User: The target is a bacterial anti-sigma factor: MKKYMLLAAASLFLGLTGCAKEVVVPPSAELPAVIGEAKATKDPNGNTRVRLRVEHMAPPQNLQPPKSVYVVWVETPEKQRFNLGQLRVDEKRRGQLDATTAFKVFRLVVTPEDFPTVTEPTGPEVLATGVLEAK

The starting minibinder is: SDDDANMTKQRFIVAPDGNTYWFQRRGGDDPDDDEYRYSNDDGDDRRFRSRREFRRYYRRFLRRLQ

This is the structural model for those sequences.
């Protein structure tokens, strides 16, 4: 619930930063922690290859409210977010993404969404990495 | 070999309480220059000089989640 405290406080700060987020729905309290691994490496063309794996991830249809997909975003230091693709969660609650981006320094952020082709996040951030930089 | 030299690898854990914990190894120019770092949402930040200390800390952390 610590990540949700800003949302509860934001009800009193309507319109301050213009960055009010939806109420974040945590993973089921009865499920184990979500565990993930992100790797960033430089490819031969000077782009960054990103490999993300997660375990114990609830399917997006099991969220409240239910969502259709998880979208992975590349977030730049300037806080711009670009759709990197879907994090597809299987029946064993495992997810992975293998993708390429032109950005060198970024975070990965995952949001549940109604469509895989959204150009901006609309769902709450359910998972985020720290800063990744391929050398 | 190459998977260690020029790679940033980050393991992260989103606990049921919503806190996120990051364990990062970032490759340096030389293997002896690798950086090992732990951080979390509460502002804790710790760096390790050796891989052994980092792995020990990570394993101890995982046991506490059990």
């Amino acid at each position: 619930m610590k990540k949700y405290m800003l949302l509860a406080a934001a009800s009193l700060f309507l319109g301050l930063t213009g960055c009010a987020k939806e109420v974040v729905v945590p993973p089921s309290a009865e499920l184990p922690a979500v565990i993930g691994e992100a790797k960033a490496t430089k490819d031969p063309n000077g782009n960054t290859r990103v490999r993300l794996r997660v375990e114990h991830m609830a399917p997006p249809q099991n969220l409240q409210p239910p969502k259709s997909v998880y979208v992975v975003w590349v977030e730049t230091p300037e806080k711009q977010r670009f759709n990197l693709g879907q994090l597809r969660v299987d029946e064993k609650r495992r997810g992975q993404l293998d993708a390429t981006t032109a950005f060198k320094v970024f975070r990965l952020v995952v949001t549940p969404e109604d469509f895989p082709t959204v150009t901006e996040p609309t769902g709450p951030e359910v998972l985020a990495t720290g800063v990744l930089e391929a050398k | 070999s190459d998977d260690d030299a020029n790679m940033t690898k980050q393991r992260f854990i989103v606990a049921p309480d919503g806190n996120t914990y990051w364990f990062q190894r970032r490759g340096g120019d030389d293997p002896d220059d690798d950086e090992y770092r732990y951080s979390n949402d509460d502002g804790d930040d710790r760096r390790f000089r050796s891989r052994r200390e980092f792995r020990r800390y990570y394993r101890r952390f995982l046991r506490r989640l059990q």

Where do they meet?

Model: The binder's first strand pairs with the target strand running from Val34 to Ala40, and its side chains also reach target Leu127 through Glu133. Every structure and outcome here is a computational prediction, with no assay behind it. Residues belong to the binder unless marked as the target's.

User: On that first strand, Lys9 forms a salt bridge with target Glu37, and Phe12 nestles against target Leu52, Val54 and Leu127. Does K9L+F12W bind more tightly than the start?

Model: No, predicted binding is far weaker, and no reliable pose emerges. Tryptophan may overfill the hydrophobic patch, and leucine cannot keep the salt bridge, but either swap could be responsible.

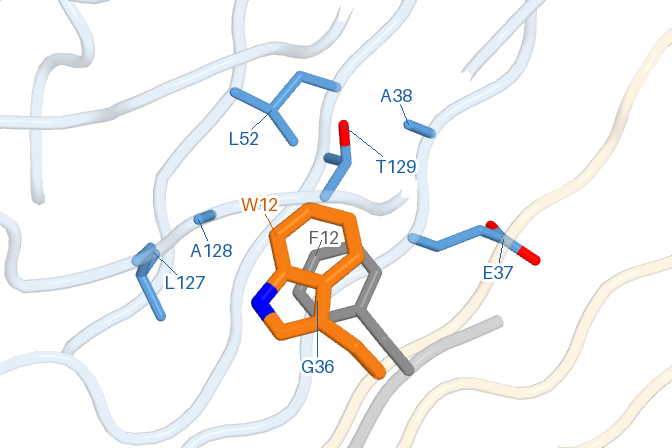
F12W, with the old side chain gray, the new one orange, and target residues including Leu52 and Leu127 blue. Each close-up shows one of several predicted models, with close polar atoms joined by dashes; a bond that most other predictions lack is treated as absent in the text.

User: Gln10 lies against target Thr129, Gly130 and Leu132, hydrogen bonding to that glycine's backbone. Evaluate Q10R: better binder, worse binder, or equivalent?

Model: A far worse binder in the predictions, with no dependable placement. Glutamine's neutral amide probably fits this target loop in a way that longer, charged arginine cannot.

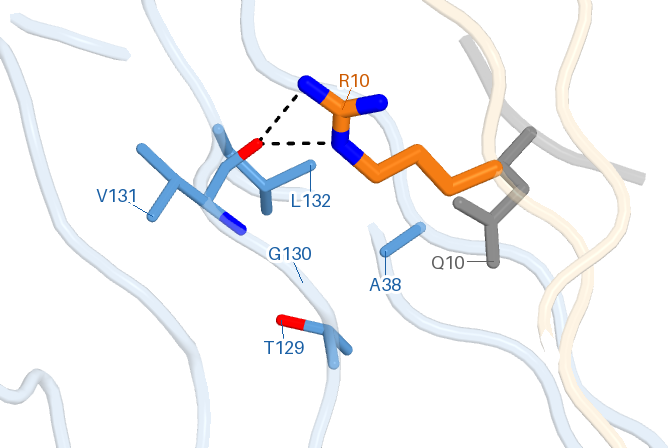
Q10R beside target Thr129, Gly130 and Leu132.

User: Farther along the strand, Arg11 pairs its charge with target Glu37, and Ile13 rests on target Ile35. Does R11V+I13T cost us anything?

Model: Yes, some predicted binding is lost, and the pose becomes uncertain. Valine gives up the charge while threonine offers less hydrophobic surface, and their effects cannot be separated.

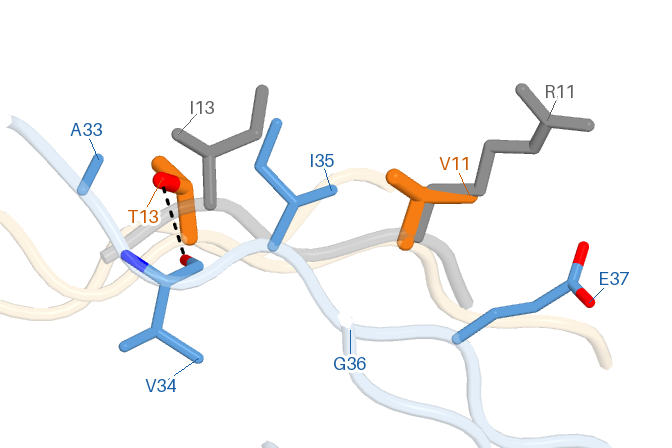
R11V+I13T opposite target Ile35 and Glu37.

User: What happens with R11T+N19E? It replaces that same arginine, plus a second-strand asparagine that grazes target Lys2.

Model: Nothing really; modelled binding is roughly unchanged. Thr11 only brushes target Gly36 and Glu37, and Glu19 finds no lasting partner. This suggests the Arg11 salt bridge is dispensable.

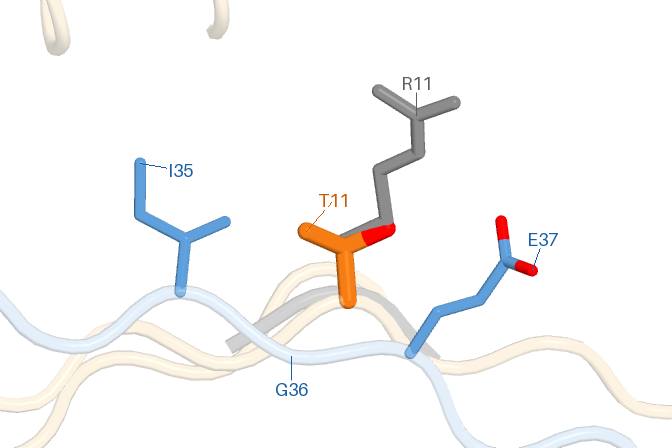
R11T near target Ile35, Gly36 and Glu37.

User: Met7, in the loop before the first strand, leans on target Lys39 and Thr41. Does M7L reduce affinity?

Model: No, predicted affinity stays as it is, and we keep the starting sequence. Leucine touches the same residues, apparently standing in as a hydrophobic side chain of similar size.

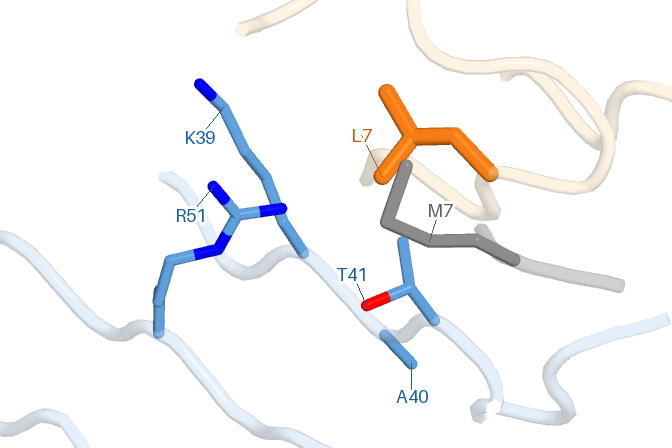
M7L beside target Lys39 and Thr41.

User: Thr8 pairs backbones with target Ala40, touches target Leu132 and hydrogen bonds to the backbone of target Glu133. Does T8V+R11N, which also removes the Arg11 salt bridge, bind more tightly?

Model: Yes, it is predicted to bind more tightly and becomes the working design. Val8 keeps the backbone pairing and contacts target Ala40, Leu132, Glu133 and Ala134, while Asn11 hardly engages. Gln10 and Arg26 gain hydrogen bonds to the backbones of target Val131 and Glu133, respectively. Valine plausibly suits these mostly nonpolar neighbors, though neither swap is tested alone.

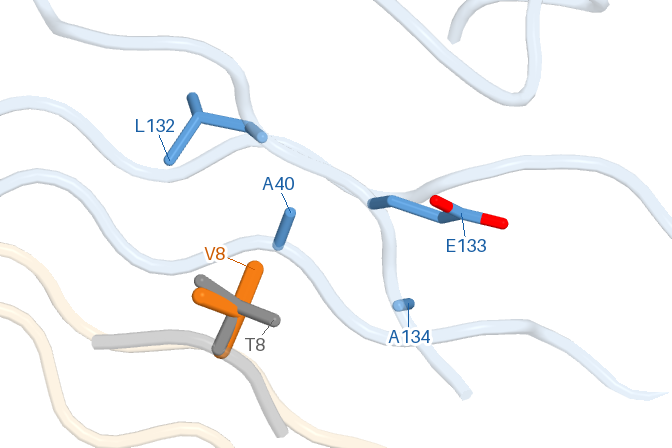
T8V among target Ala40, Leu132, Glu133 and Ala134.

User: Ala5, in the opening loop, has no stable target contact. Is A5P better, worse, or equivalent?

Model: Equivalent by prediction, so it is not kept. Pro5 also stays clear of the target. Contacts change elsewhere, including a new salt bridge from Asp2 to target Lys39, without net benefit.

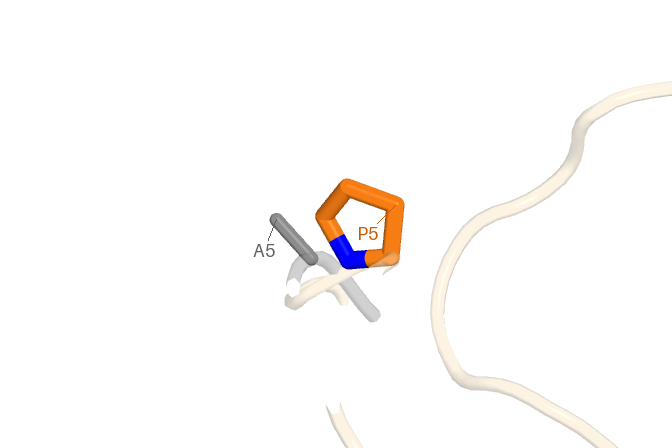
A5P, with no target residue close enough to draw.

User: In the working design, Met7 rests against target Lys39. Does M7V cost us any binding?

Model: Yes, computed binding drops. Val7 touches target Thr41 instead, and Val8 loses its packing against target Ala40 and Leu132. A shorter side chain that branches next to the backbone may unsettle this end of the strand.

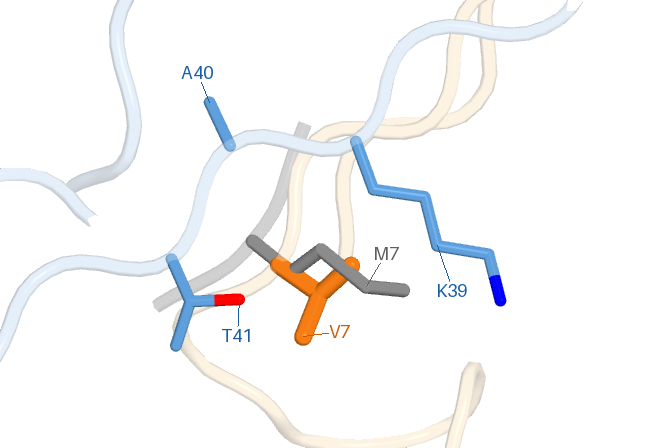
M7V near target Lys39, Ala40 and Thr41.

User: What happens if we go with M7I+Q24L, changing that methionine and a second-strand glutamine that skims target Val131?

Model: Predicted binding gets much weaker, leaving no trustworthy pose. Isoleucine branches where valine does and may share its difficulty, but Q24L could also be to blame.

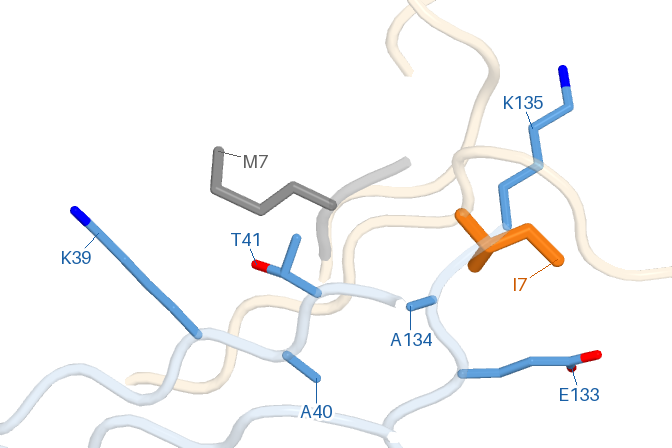
M7I laid onto the earlier design's pose, near target Lys39 and Thr41.

User: Pro16, in the loop after the first strand, sits against target Ala33. Does P16I reduce affinity?

Model: Yes, it sharply reduces expected affinity, and the binder cannot be placed with confidence. Proline's ring restricts the backbone, so it may hold a loop shape that isoleucine does not.

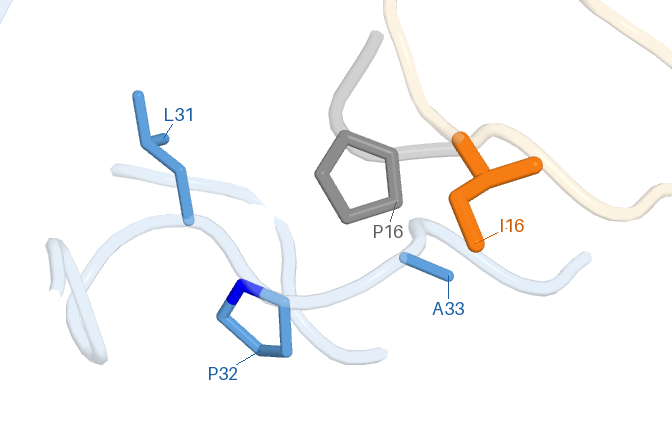
P16I laid onto the earlier design's pose, beside target Leu31, Pro32 and Ala33.

User: Asn19 and Asn40, on the second and third strands, have no steady target partners. Does N19R+N40D bind more tightly than the working design?

Model: No, modelled binding is essentially unchanged, so both asparagines stay. Neither new charge engages the target. Arg26 loses its hydrogen bond and packing with target Glu133, seemingly at little cost.

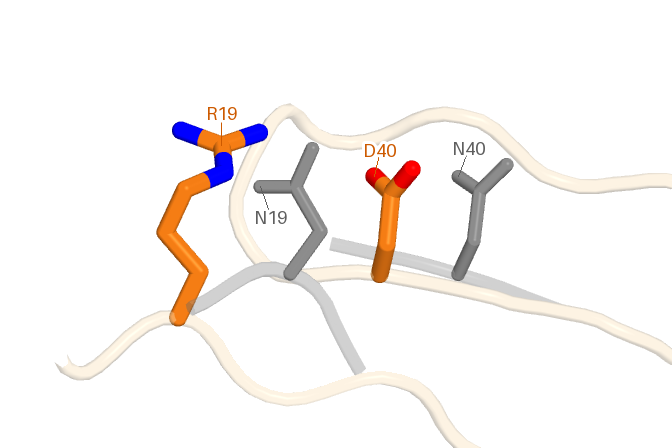
N19R+N40D, with no target residue near enough to show.

User: Evaluate M7L+D42R. Met7 touches target Lys39, while loop residue Asp42 makes no lasting contact.

Model: A better binder, as computed, and the new working design. Leu7 reaches both target Lys39 and Thr41, while Arg42 stays off the interface. Gln10 gains packing against target Thr129, though some other contacts lapse. Since M7L alone is neutral in the starting sequence, D42R may help, perhaps by easing repulsion in an acidic binder loop. The background also differs, however, so the credit is uncertain.

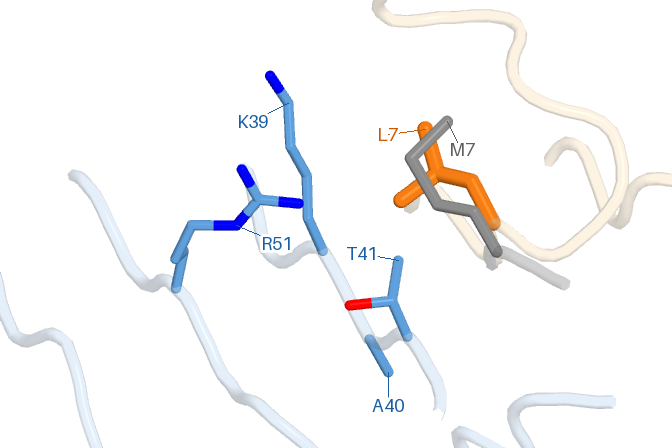
M7L with target Lys39, Thr41 and Arg51.

User: Gln10 still hydrogen bonds to the backbone of target Gly130. Does Q10M cost us anything?

Model: Yes, a great deal of predicted binding, along with any reliable pose. Methionine is similar in size but lacks the amide. Together with Q10R, this suggests the site needs both glutamine's shape and its hydrogen bonding.

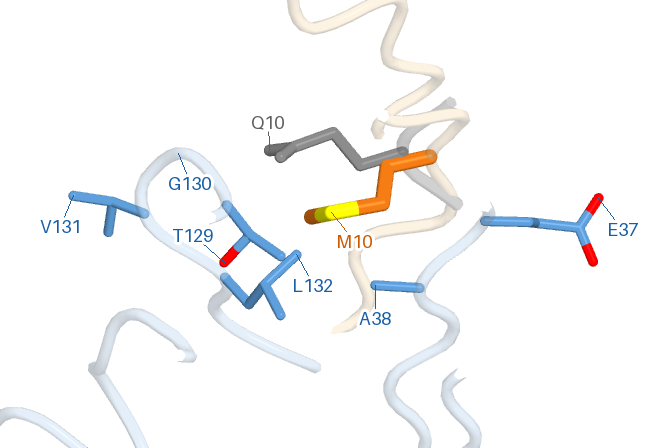
Q10M laid onto the earlier design's pose, by target Thr129, Gly130 and Leu132.

User: Ile13 now only brushes target Ala33, Val34 and Ile35. What happens with I13E?

Model: Binding is predicted to get far weaker, with no settled placement. Even a light contact can be selective: a charge beside these nonpolar residues is probably costly, and glutamate favors strands less than isoleucine does.

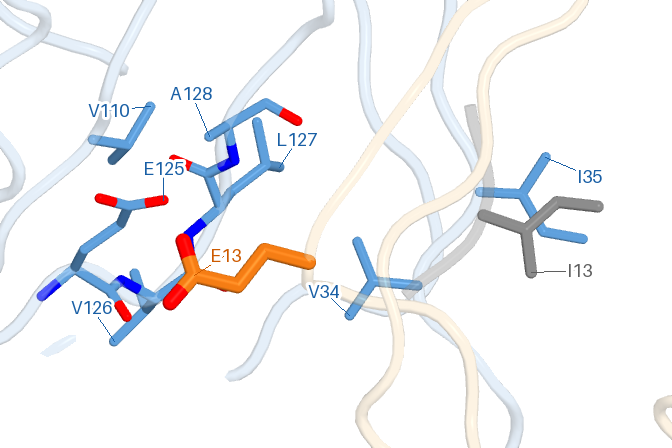
I13E laid onto the earlier design's pose, near target Val34, Ile35 and Leu127.

User: Does P16A, shrinking the proline that touches target Ala33, reduce affinity?

Model: Yes, it reduces computed affinity. The pose shifts, Ala16 only grazes target Leu31, Pro32 and Ala33, and Gln10 slips off target Thr129. With both small and bulky replacements faring poorly, the ring itself likely matters.

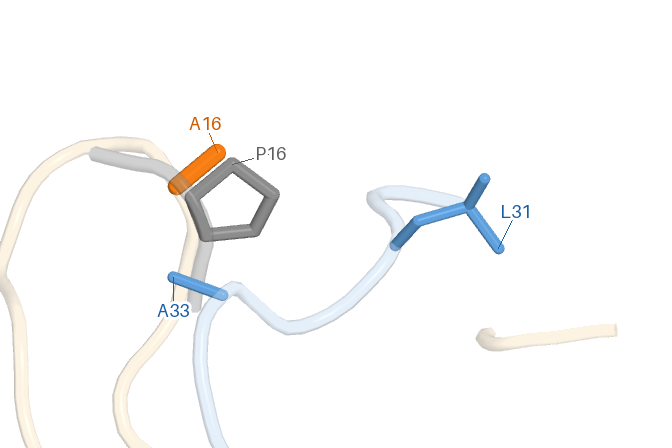
P16A near target Leu31 and Ala33, with the old binder laid onto the new pose.

User: Asn11 lightly touches target Gly36 and Glu37, and loop residue Gly28 just reaches target Lys135. Does N11A+G28D bind more tightly?

Model: No, predicted binding is far weaker. Ala11 keeps the same faint contacts, and Asp28 has no steady partner. Ile13 gains packing against target Ile35 while Gln10 loses it against target Thr129. These small changes do not explain so large a drop.

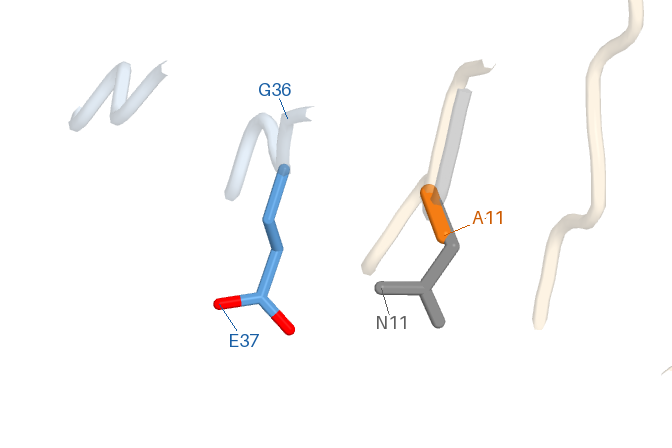
N11A near target Gly36 and Glu37, with the old binder laid onto the new pose.

User: Phe61 sits in the helix, without sustained target contact. Is F61T better, worse, or equivalent?

Model: Better in the predictions, so it joins the working design. Thr61 is also off the interface, while Gln10 and Val14 lose packing against target Thr129 and Leu127, respectively. The contacts leave the gain unexplained.

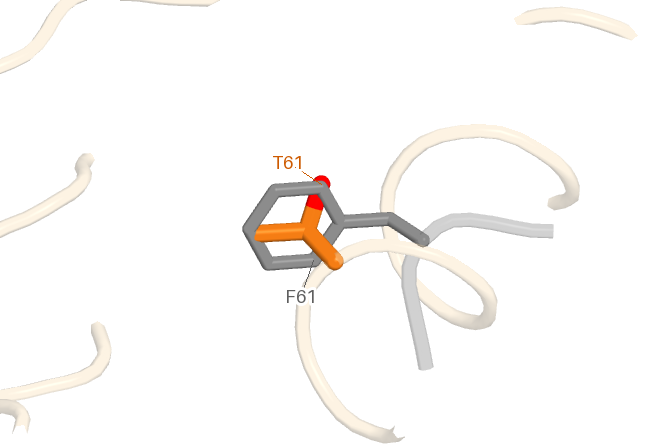
F61T, with no target residue within drawing distance.

User: Gly28 now has no regular contact with the target. Does G28Q cost us anything?

Model: No, it gains predicted binding and is carried forward. Gln28 finds no stable partner, but Gln10 regains its hydrogen bond to the backbone of target Val131, and Asn6 and Arg26 stop packing against target Lys135. Replacing flexible glycine may act indirectly, through loop shape.

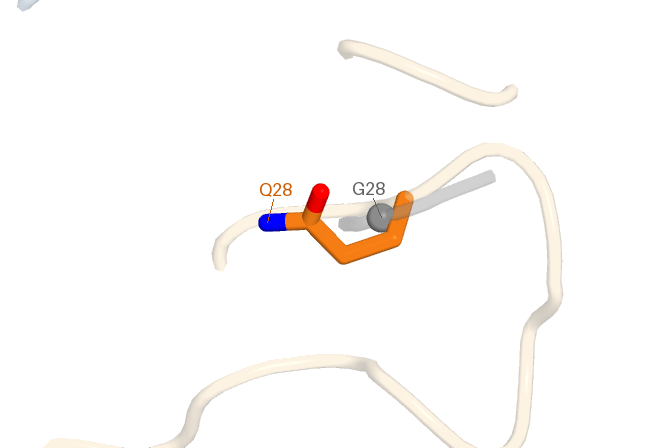
G28Q, with no target residue close enough to appear.

User: Val14, on the first strand, pairs backbones with target Val34. What happens if we go with V14M?

Model: Modelled binding gets weaker, even though Met14 keeps the pairing and adds packing against target Val34, Val126 and Leu127. The contacts do not account for the loss; valine's preference for strands may be worth more than the added reach.

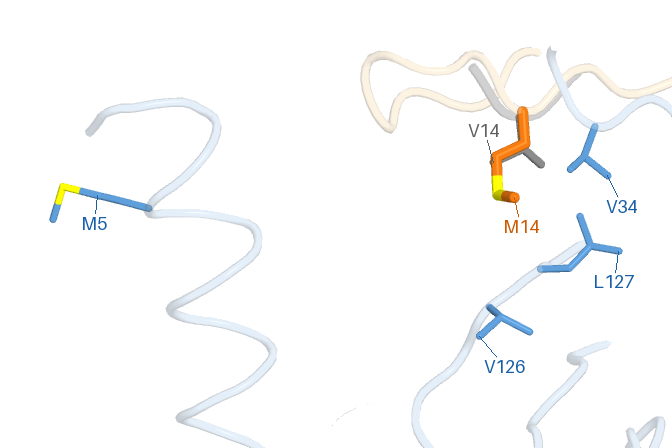
V14M among target Met5, Val34, Val126 and Leu127.

User: Which design comes out best overall?

Model: The one carrying M7L+T8V+R11N+G28Q+D42R+F61T, predicted to bind far better than the start, with a confidently modelled interface: SDDDANLVKQNFIVAPDGNTYWFQRRGQDDPDDDEYRYSNDRGDDRRFRSRREFRRYYRRTLRRLQ

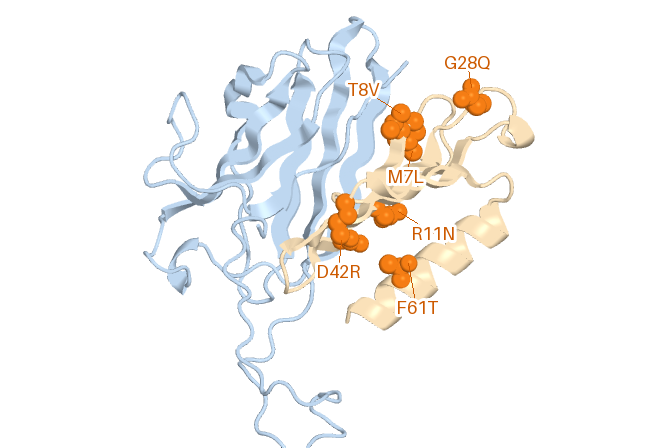
The final complex, with the target pale blue, the binder pale orange and side chains that differ from the start as orange spheres.

User: What does this target want from a binder?

Model: The predictions favor a strand whose Val8, Gln10, Phe12 and Val14 pair backbones with target Ala40, Ala38, Gly36 and Val34. Gln10 supplies a neutral amide for the target backbone at Gly130 and Val131, and Phe12 covers target Leu52, Val54 and Leu127. Around these, they favor valine at 8 and 14, leucine or methionine at 7, hydrophobic Ile13 and rigid Pro16. Lys9 keeps its salt bridge to target Glu37, although the evidence at 8, 9 and 12 comes only from paired swaps. Trp22 also contacts target Ala128 through Gly130, but is never varied.

Position 11 need not be charged, and swaps off the interface, such as G28Q and F61T, can improve predicted binding. The predictions argue against replacing Gln10 or Pro16, branching next to the backbone at 7, a negative charge at 13, a longer side chain at 14, and the combinations K9L+F12W and N11A+G28D.